# Refining a minibinder against a CBS domain-containing protein

The target is a CBS domain-containing protein, possibly just one domain of it.

Target sequence: MKQRVPVSQIMSKELVTLTPTQSLYEAERLFKKHNIRHIPVVEGDKLIGIVSYSDLLRISFADMTDGEEEVTSVVYDMYTIPQIMAKTPLTVSADTSIKEVAEILADQSFHSIPVVDNGRLVGLVTTTDLIKYLLEQY

Starting binder: SRELEEIRRGTERVRQRAKVLVRKLRRATPGERPAVAAELRTAKPRIQTTVDQLQRRIAGQAGDKENAAAYAELNHHLGVQANLANYLLGKVN

All structures and binding outcomes here were computed, and none has been measured.

## Candidate 1: H76V

Adding H76V to the starting binder was predicted to make binding tighter. His76, on the binder's third helix, had rested against target Arg58 and hydrogen bonded to its backbone. Valine gave up that bond but kept the contact, while binder Asn83 picked up target Met78. The hydrogen bond was apparently dispensable, and a compact nonpolar side chain may have sat more comfortably beside the arginine. This became the current lead.

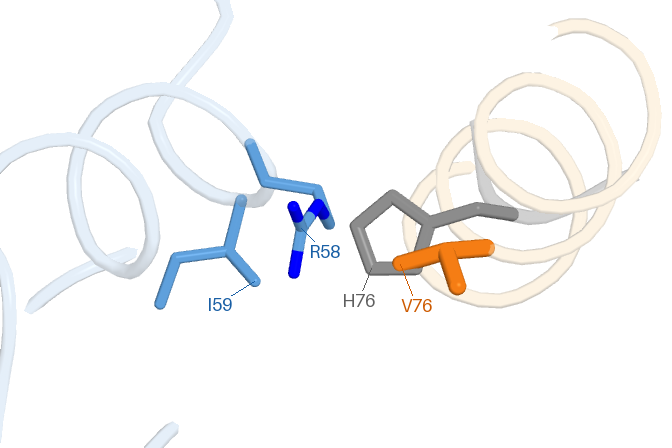
H76V beside target Arg58 and Ile59, with the old side chain in gray, the new one in orange and target residues in blue. Only one of the repeated predictions is pictured each time, with dashes for its possible hydrogen bonds; the discussion ignores those that don't recur across predictions.

## Candidate 2: H77D

For H77D, predicted affinity declined from the current lead. The neighboring binder residue, His77, also lay against target Arg58. An aspartate could in principle pair with that arginine, but here it made no lasting contact with the target. The first helix suffered too: binder Arg15 lost its hydrogen bond to the backbone of target Phe61, and binder Lys19 lost its salt bridge to target Glu68 and its contact with Val71. The substitution was dropped.

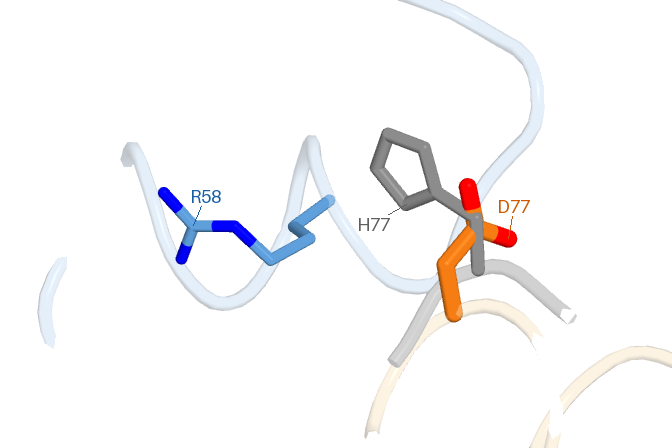
H77D with target Arg58.

## Candidate 3: A18L, T49S and V80F

Following A18L, T49S and V80F, the binder was expected to bind more weakly. Binder Ala18 had touched target Phe61, which the larger leucine failed to do. Position 49, on the second helix, stayed off the interface either way.

Binder Val80 had nestled among target Ile59, Phe61 and Tyr79. Phenylalanine kept Phe61 but traded the others for Met64, Val75 and Met78. Binder Arg15 and Tyr87 found new contacts, while Arg15's backbone hydrogen bond and Lys19's contact, both with target Phe61, disappeared, as did Val76's contact with target Arg58. Extra bulk around Phe61 may have shifted the fit, though no single substitution could be blamed. None was kept.

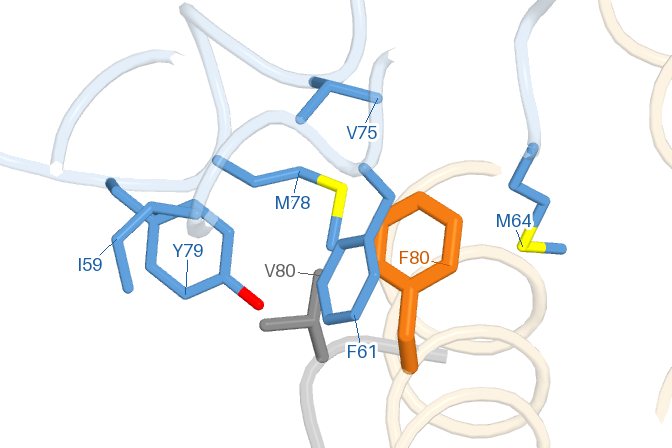
V80F among target Ile59, Phe61, Met64, Val75, Met78 and Tyr79.

## Candidate 4: E73L

With E73L, the modelled binder held the target more loosely. Glu73, on the third helix, had only grazed target Arg58. Leucine made fuller contact, and binder Val80 gained target Val75. On the first helix, however, Lys19 lost target Phe61, and Val22 and Arg26 both lost target Val74. Those losses may have outweighed the local gain, and Glu73 stayed.

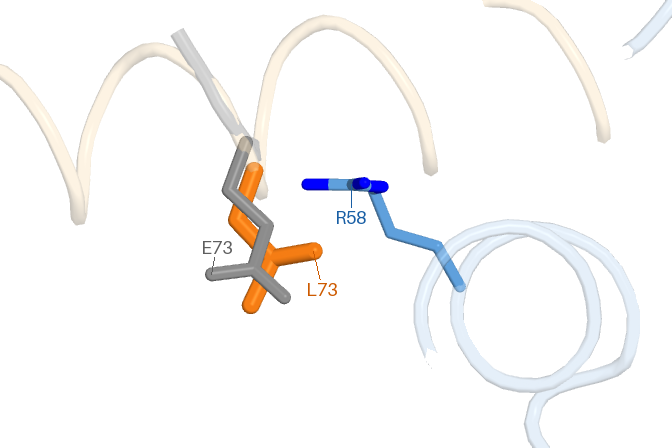
E73L with target Arg58.

## Candidate 5: R26Y, L84A and L88Q

Adding R26Y, L84A and L88Q was predicted to make binding far weaker. Binder Arg26 had lain against target Glu70 and Val74, Leu84 had covered target Phe61, Val75 and Met78, and Leu88 had brushed Val74. The new complex could not be modelled reliably, so there were no new contacts to interpret. Shrinking Leu84 and making position 88 polar plausibly stripped cover from a hydrophobic patch, but Tyr26 could also have contributed. All three were discarded.

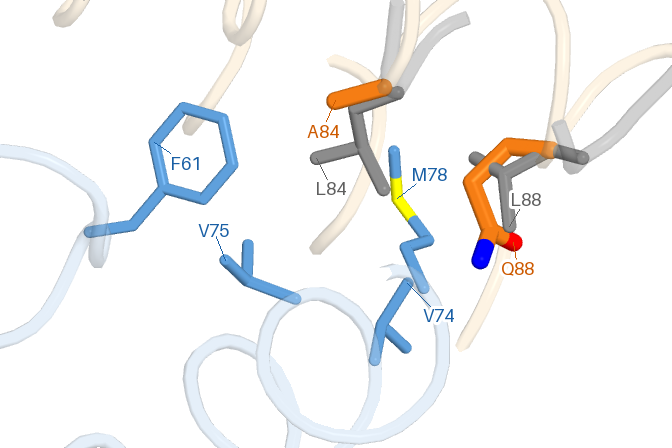
L84A and L88Q near target Phe61, Val74, Val75 and Met78.

## Candidate 6: R26V

Predicted affinity with R26V showed no real departure from the current lead. The short valine only skimmed target Glu70 and Val74, where the arginine had made proper contact, and binder Arg15 lost its hydrogen bond to the backbone of target Phe61. Arginine's length and charge therefore seemed to matter little at this first-helix position. The lead was unchanged.

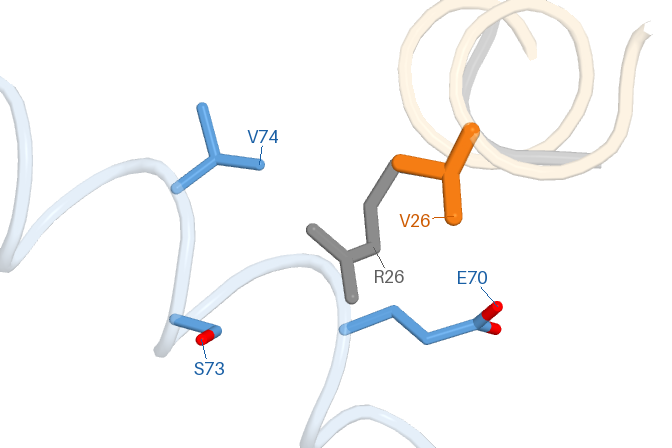
R26V near target Glu70, Ser73 and Val74.

## Candidate 7: K19P, R26V and H77D

Following K19P, R26V and H77D, the binder was expected to bind more strongly. Binder Lys19 had touched target Phe61, Glu68 and Val71 and formed salt bridges with Asp66 and Glu68. Proline gave up the charge pairing and sat against Phe61 and Thr65. Binder Val26 touched target Glu70, and this time Asp77 lay against target Arg58 and formed a salt bridge with it.

Binder Arg15 moved its backbone hydrogen bond from target Phe61 to Arg58, coming close to that residue despite their like charges. Binder Val76 lost target Arg58, and Leu84 lost target Val75.

Separately, H77D had been unfavorable and R26V neutral. Proline tends to bend or disrupt helices, so it may have reshaped the first helix in a way that let Asp77 engage. K19P was never tried alone, however, so the gain belonged to the combination. All three were carried into the current lead.

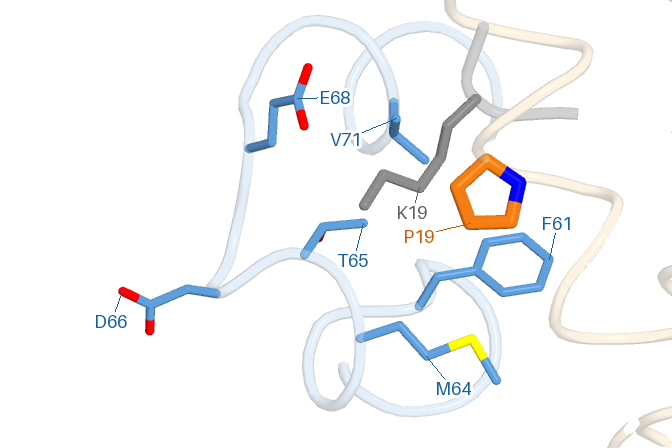
K19P with target Phe61, Met64, Thr65, Asp66, Glu68 and Val71.

## Candidate 8: D77E

With D77E, the binder was predicted to hold the target more loosely. Glutamate preserved the salt bridge to target Arg58 but lacked aspartate's close packing against it, and binder Glu73 lost its contact with that arginine as well. Charge alone did not seem sufficient, and the extra methylene probably spoiled the spacing. Asp77 stayed.

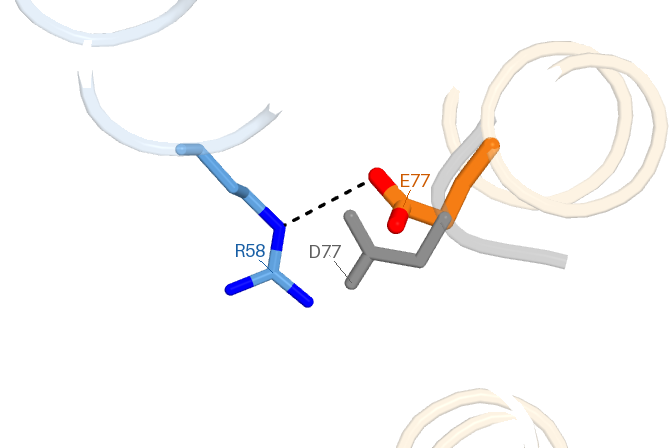
D77E with target Arg58.

## Candidate 9: Q16R

Adding Q16R was predicted to tighten binding. At this first-helix position, glutamine and arginine both lay against target Met64. Elsewhere, binder Arg27 gained contact with target Glu70, and binder Arg15 eased away from target Arg58. More positive charge might suit the acidic stretch around Met64, but Arg16 formed no salt bridge, and the contacts did not clearly explain the gain. Q16R joined the current lead.

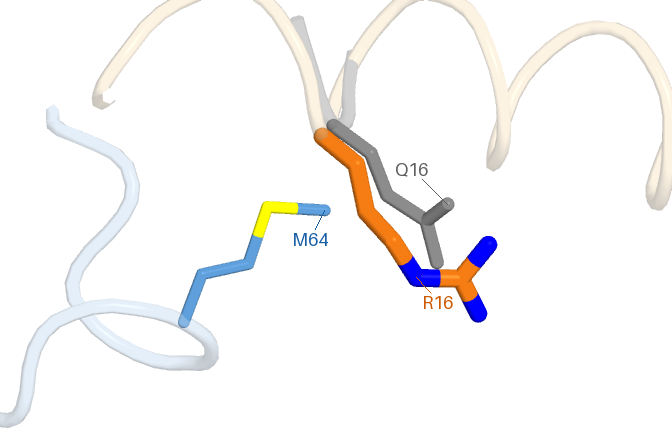
Q16R with target Met64.

## Candidate 10: E73L

For E73L on this newer background, predicted affinity stayed level with the current lead. Binder Glu73 now both touched target Arg58 and formed a salt bridge with it, whereas leucine kept only the touch. Losing the bridge cost little, perhaps because binder Asp77 already supplied a countercharge. The substitution was not adopted.

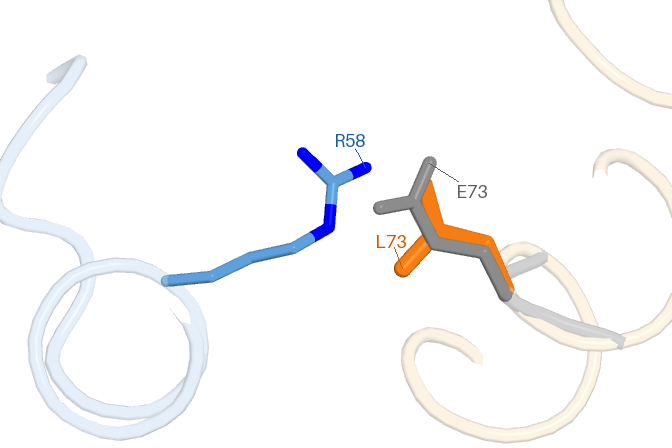
E73L beside target Arg58.

## Candidate 11: V51I

Following V51I, the binder was expected to bind more weakly. Neither side chain at this second-helix position engaged the target, and the only change at the interface was that binder Arg15 settled against target Arg58 again. A larger residue could have nudged the binder's own helices, but the contacts left the cause uncertain. Val51 was retained.

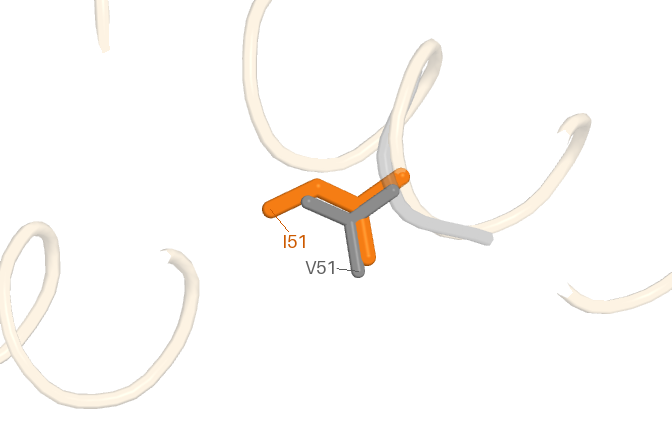
V51I, with no target residue close enough to be drawn.

## Candidate 12: D77Q

With D77Q, the modelled binder held the target more loosely. Neutral glutamine could not make the salt bridge and hardly reached target Arg58. Binder Val76 regained contact with that arginine, but Arg15 shifted its hydrogen bond from the backbone of target Arg58 to that of Ser60. Binder Pro19 also lost target Thr65, and Arg23 lost target Glu68. Together with D77E, this suggested that the position needed both a negative charge and a short reach in this background. Asp77 stayed.

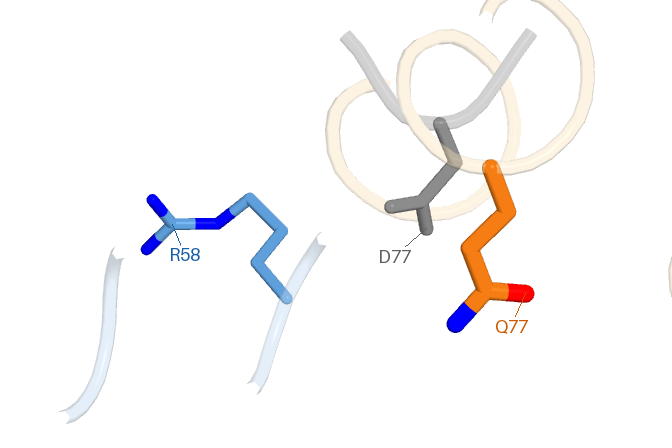
D77Q with target Arg58.

## Candidate 13: V22N

Adding V22N was predicted to make binding far weaker. Val22, on the binder's first helix, had sat against target Val71 and Val74, and with asparagine there, no trustworthy bound arrangement emerged. An amide pressed against two valines would shed water without finding side-chain hydrogen bonding partners, which is a likely explanation. Because it was the only substitution, this pointed to position 22 as a hydrophobic anchor. Val22 was kept.

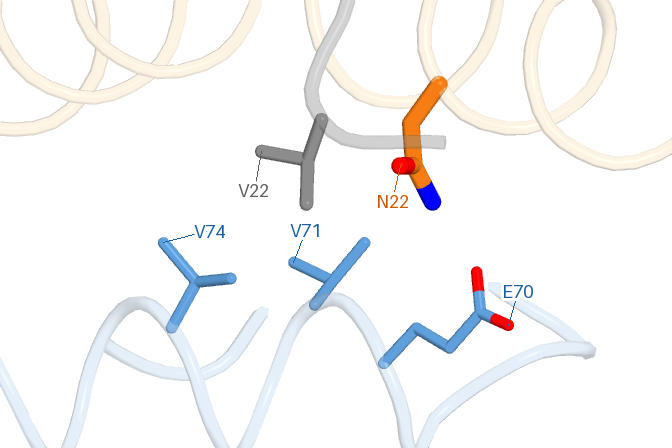
V22N near target Glu70, Val71 and Val74.

## Candidate 14: N83D

For N83D, predicted affinity improved over the current lead. Asn83, on the third helix, had hydrogen bonded to target Tyr79. Aspartate kept that bond and also lay against Tyr79 and Met78. A carboxylate is a strong acceptor for a tyrosine hydroxyl, so a firmer bond in a snugger position may account for the gain. N83D was carried into the current lead.

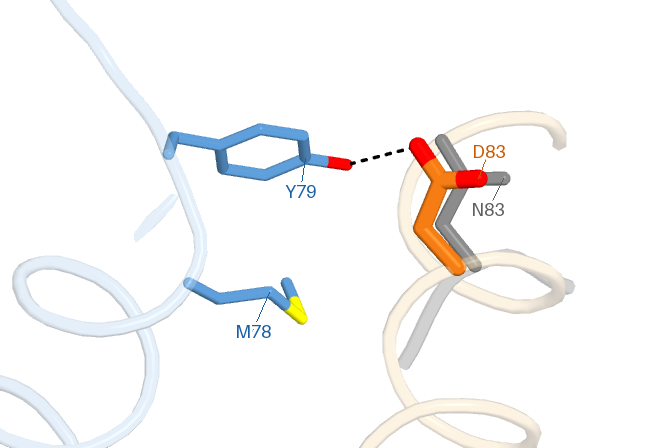
N83D with target Met78 and Tyr79.

## Candidate 15: N93Q

Following N93Q, the binder was expected to bind about as strongly as before. Its C-terminal residue made no sustained contact with the target as either amide, so lengthening it offered nothing obvious. The lead was unchanged.

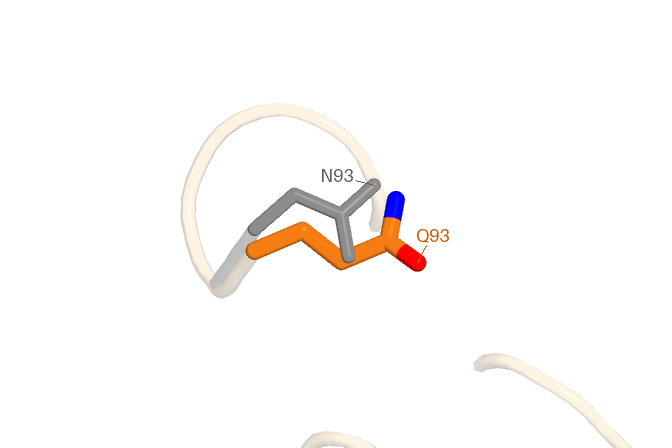
N93Q, with no target residue close enough to be drawn.

## Candidate 16: E73L

With E73L on the Asp83 background, the binder was predicted to hold the target much like the current lead. Glutamate and leucine both rested against target Arg58, and neither formed a salt bridge. Across the backgrounds tried, leucine had offered no advantage, so Glu73 remained.

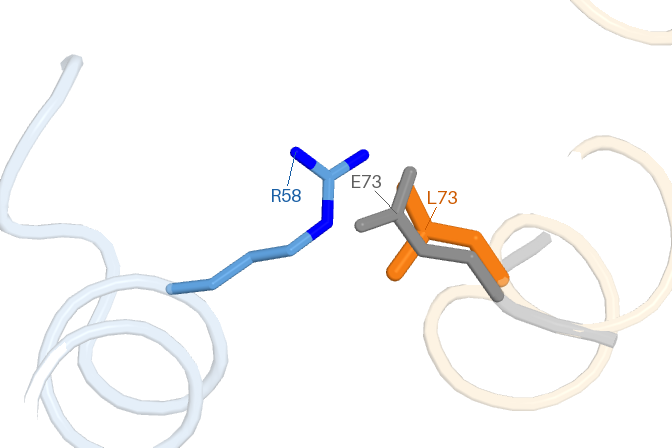
E73L against target Arg58.

## Candidate 17: R46E

Adding R46E was predicted to make essentially no difference to binding. This reversed a charge on the binder's second helix, but neither side chain engaged the target, which probably explains the indifference. It was not carried forward.

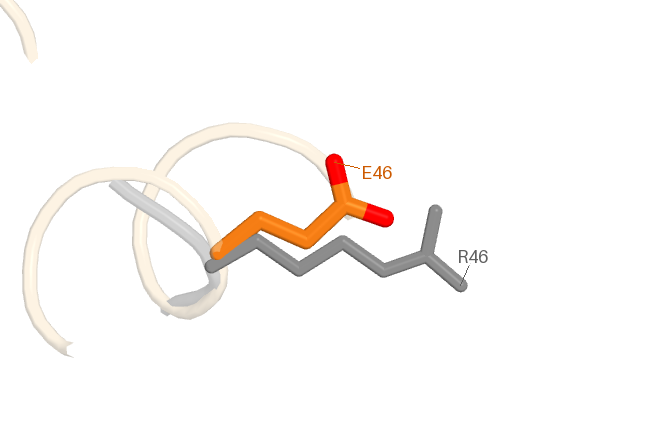
R46E, with no target residue close enough to be drawn.

## Candidate 18: Q48L

For Q48L, predicted affinity again matched the current lead. This second-helix position was also off the interface, so the added hydrophobic side chain had no target surface to cover. Gln48 stayed.

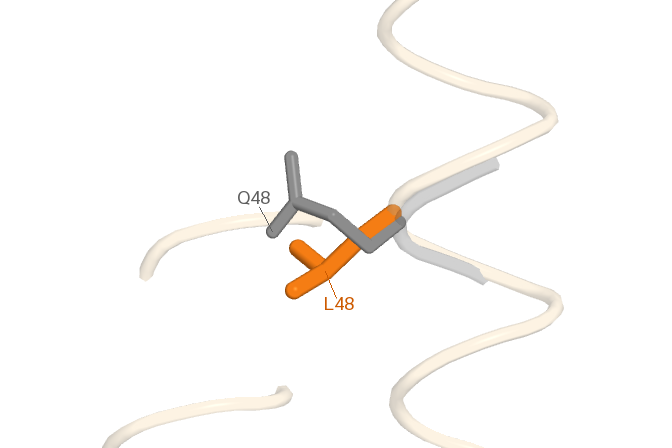
Q48L, with no target residue close enough to be drawn.

## The resulting design

The best design overall was candidate 14, carrying Q16R, K19P, R26V, H76V, H77D and N83D. It was predicted to bind far better than the starting binder, and its interface was modelled with confidence.

Final binder: SRELEEIRRGTERVRRRAPVLVRKLVRATPGERPAVAAELRTAKPRIQTTVDQLQRRIAGQAGDKENAAAYAELNVDLGVQADLANYLLGKVN

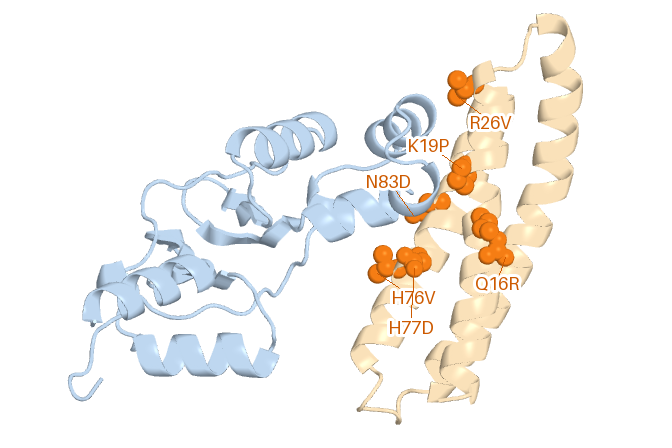
The whole final complex, with the target in pale blue, the binder in pale orange and the side chains that differ from the start as orange spheres.

## What this target wants from a binder

The predictions favor a hydrophobic center built from the binder's first and third helices. Binder Ala18, Pro19, Val80, Gln81 and Leu84 surrounded target Phe61, while Val22, Leu84 and Tyr87 covered target Val71, Val74 and Met78. The clearest requirement was a nonpolar residue at position 22. Small side chains at 18 and 80 and leucines at 84 and 88 also look prudent, though these were only changed in groups.

Around that center, the predictions favor well-placed polar residues. Aspartate at binder position 83 suited target Tyr79. Aspartate at 77 suited target Arg58 better than glutamate or glutamine, but only paid off when introduced with Pro19 and Val26, so those are best kept together. Valine was preferred to histidine at 76, and arginine to glutamine at 16. Binder Arg15, Arg23 and Arg27 paired with the target's acidic Asp63, Glu68 and Glu70, although none was varied.

The changes to avoid, on these predictions, are putting polar groups against the hydrophobic patch and lengthening or neutralizing Asp77. Leucine at 73 and substitutions on the second helix or at the C-terminus brought no predicted gain, and V51I showed that even a residue away from the target can carry a cost.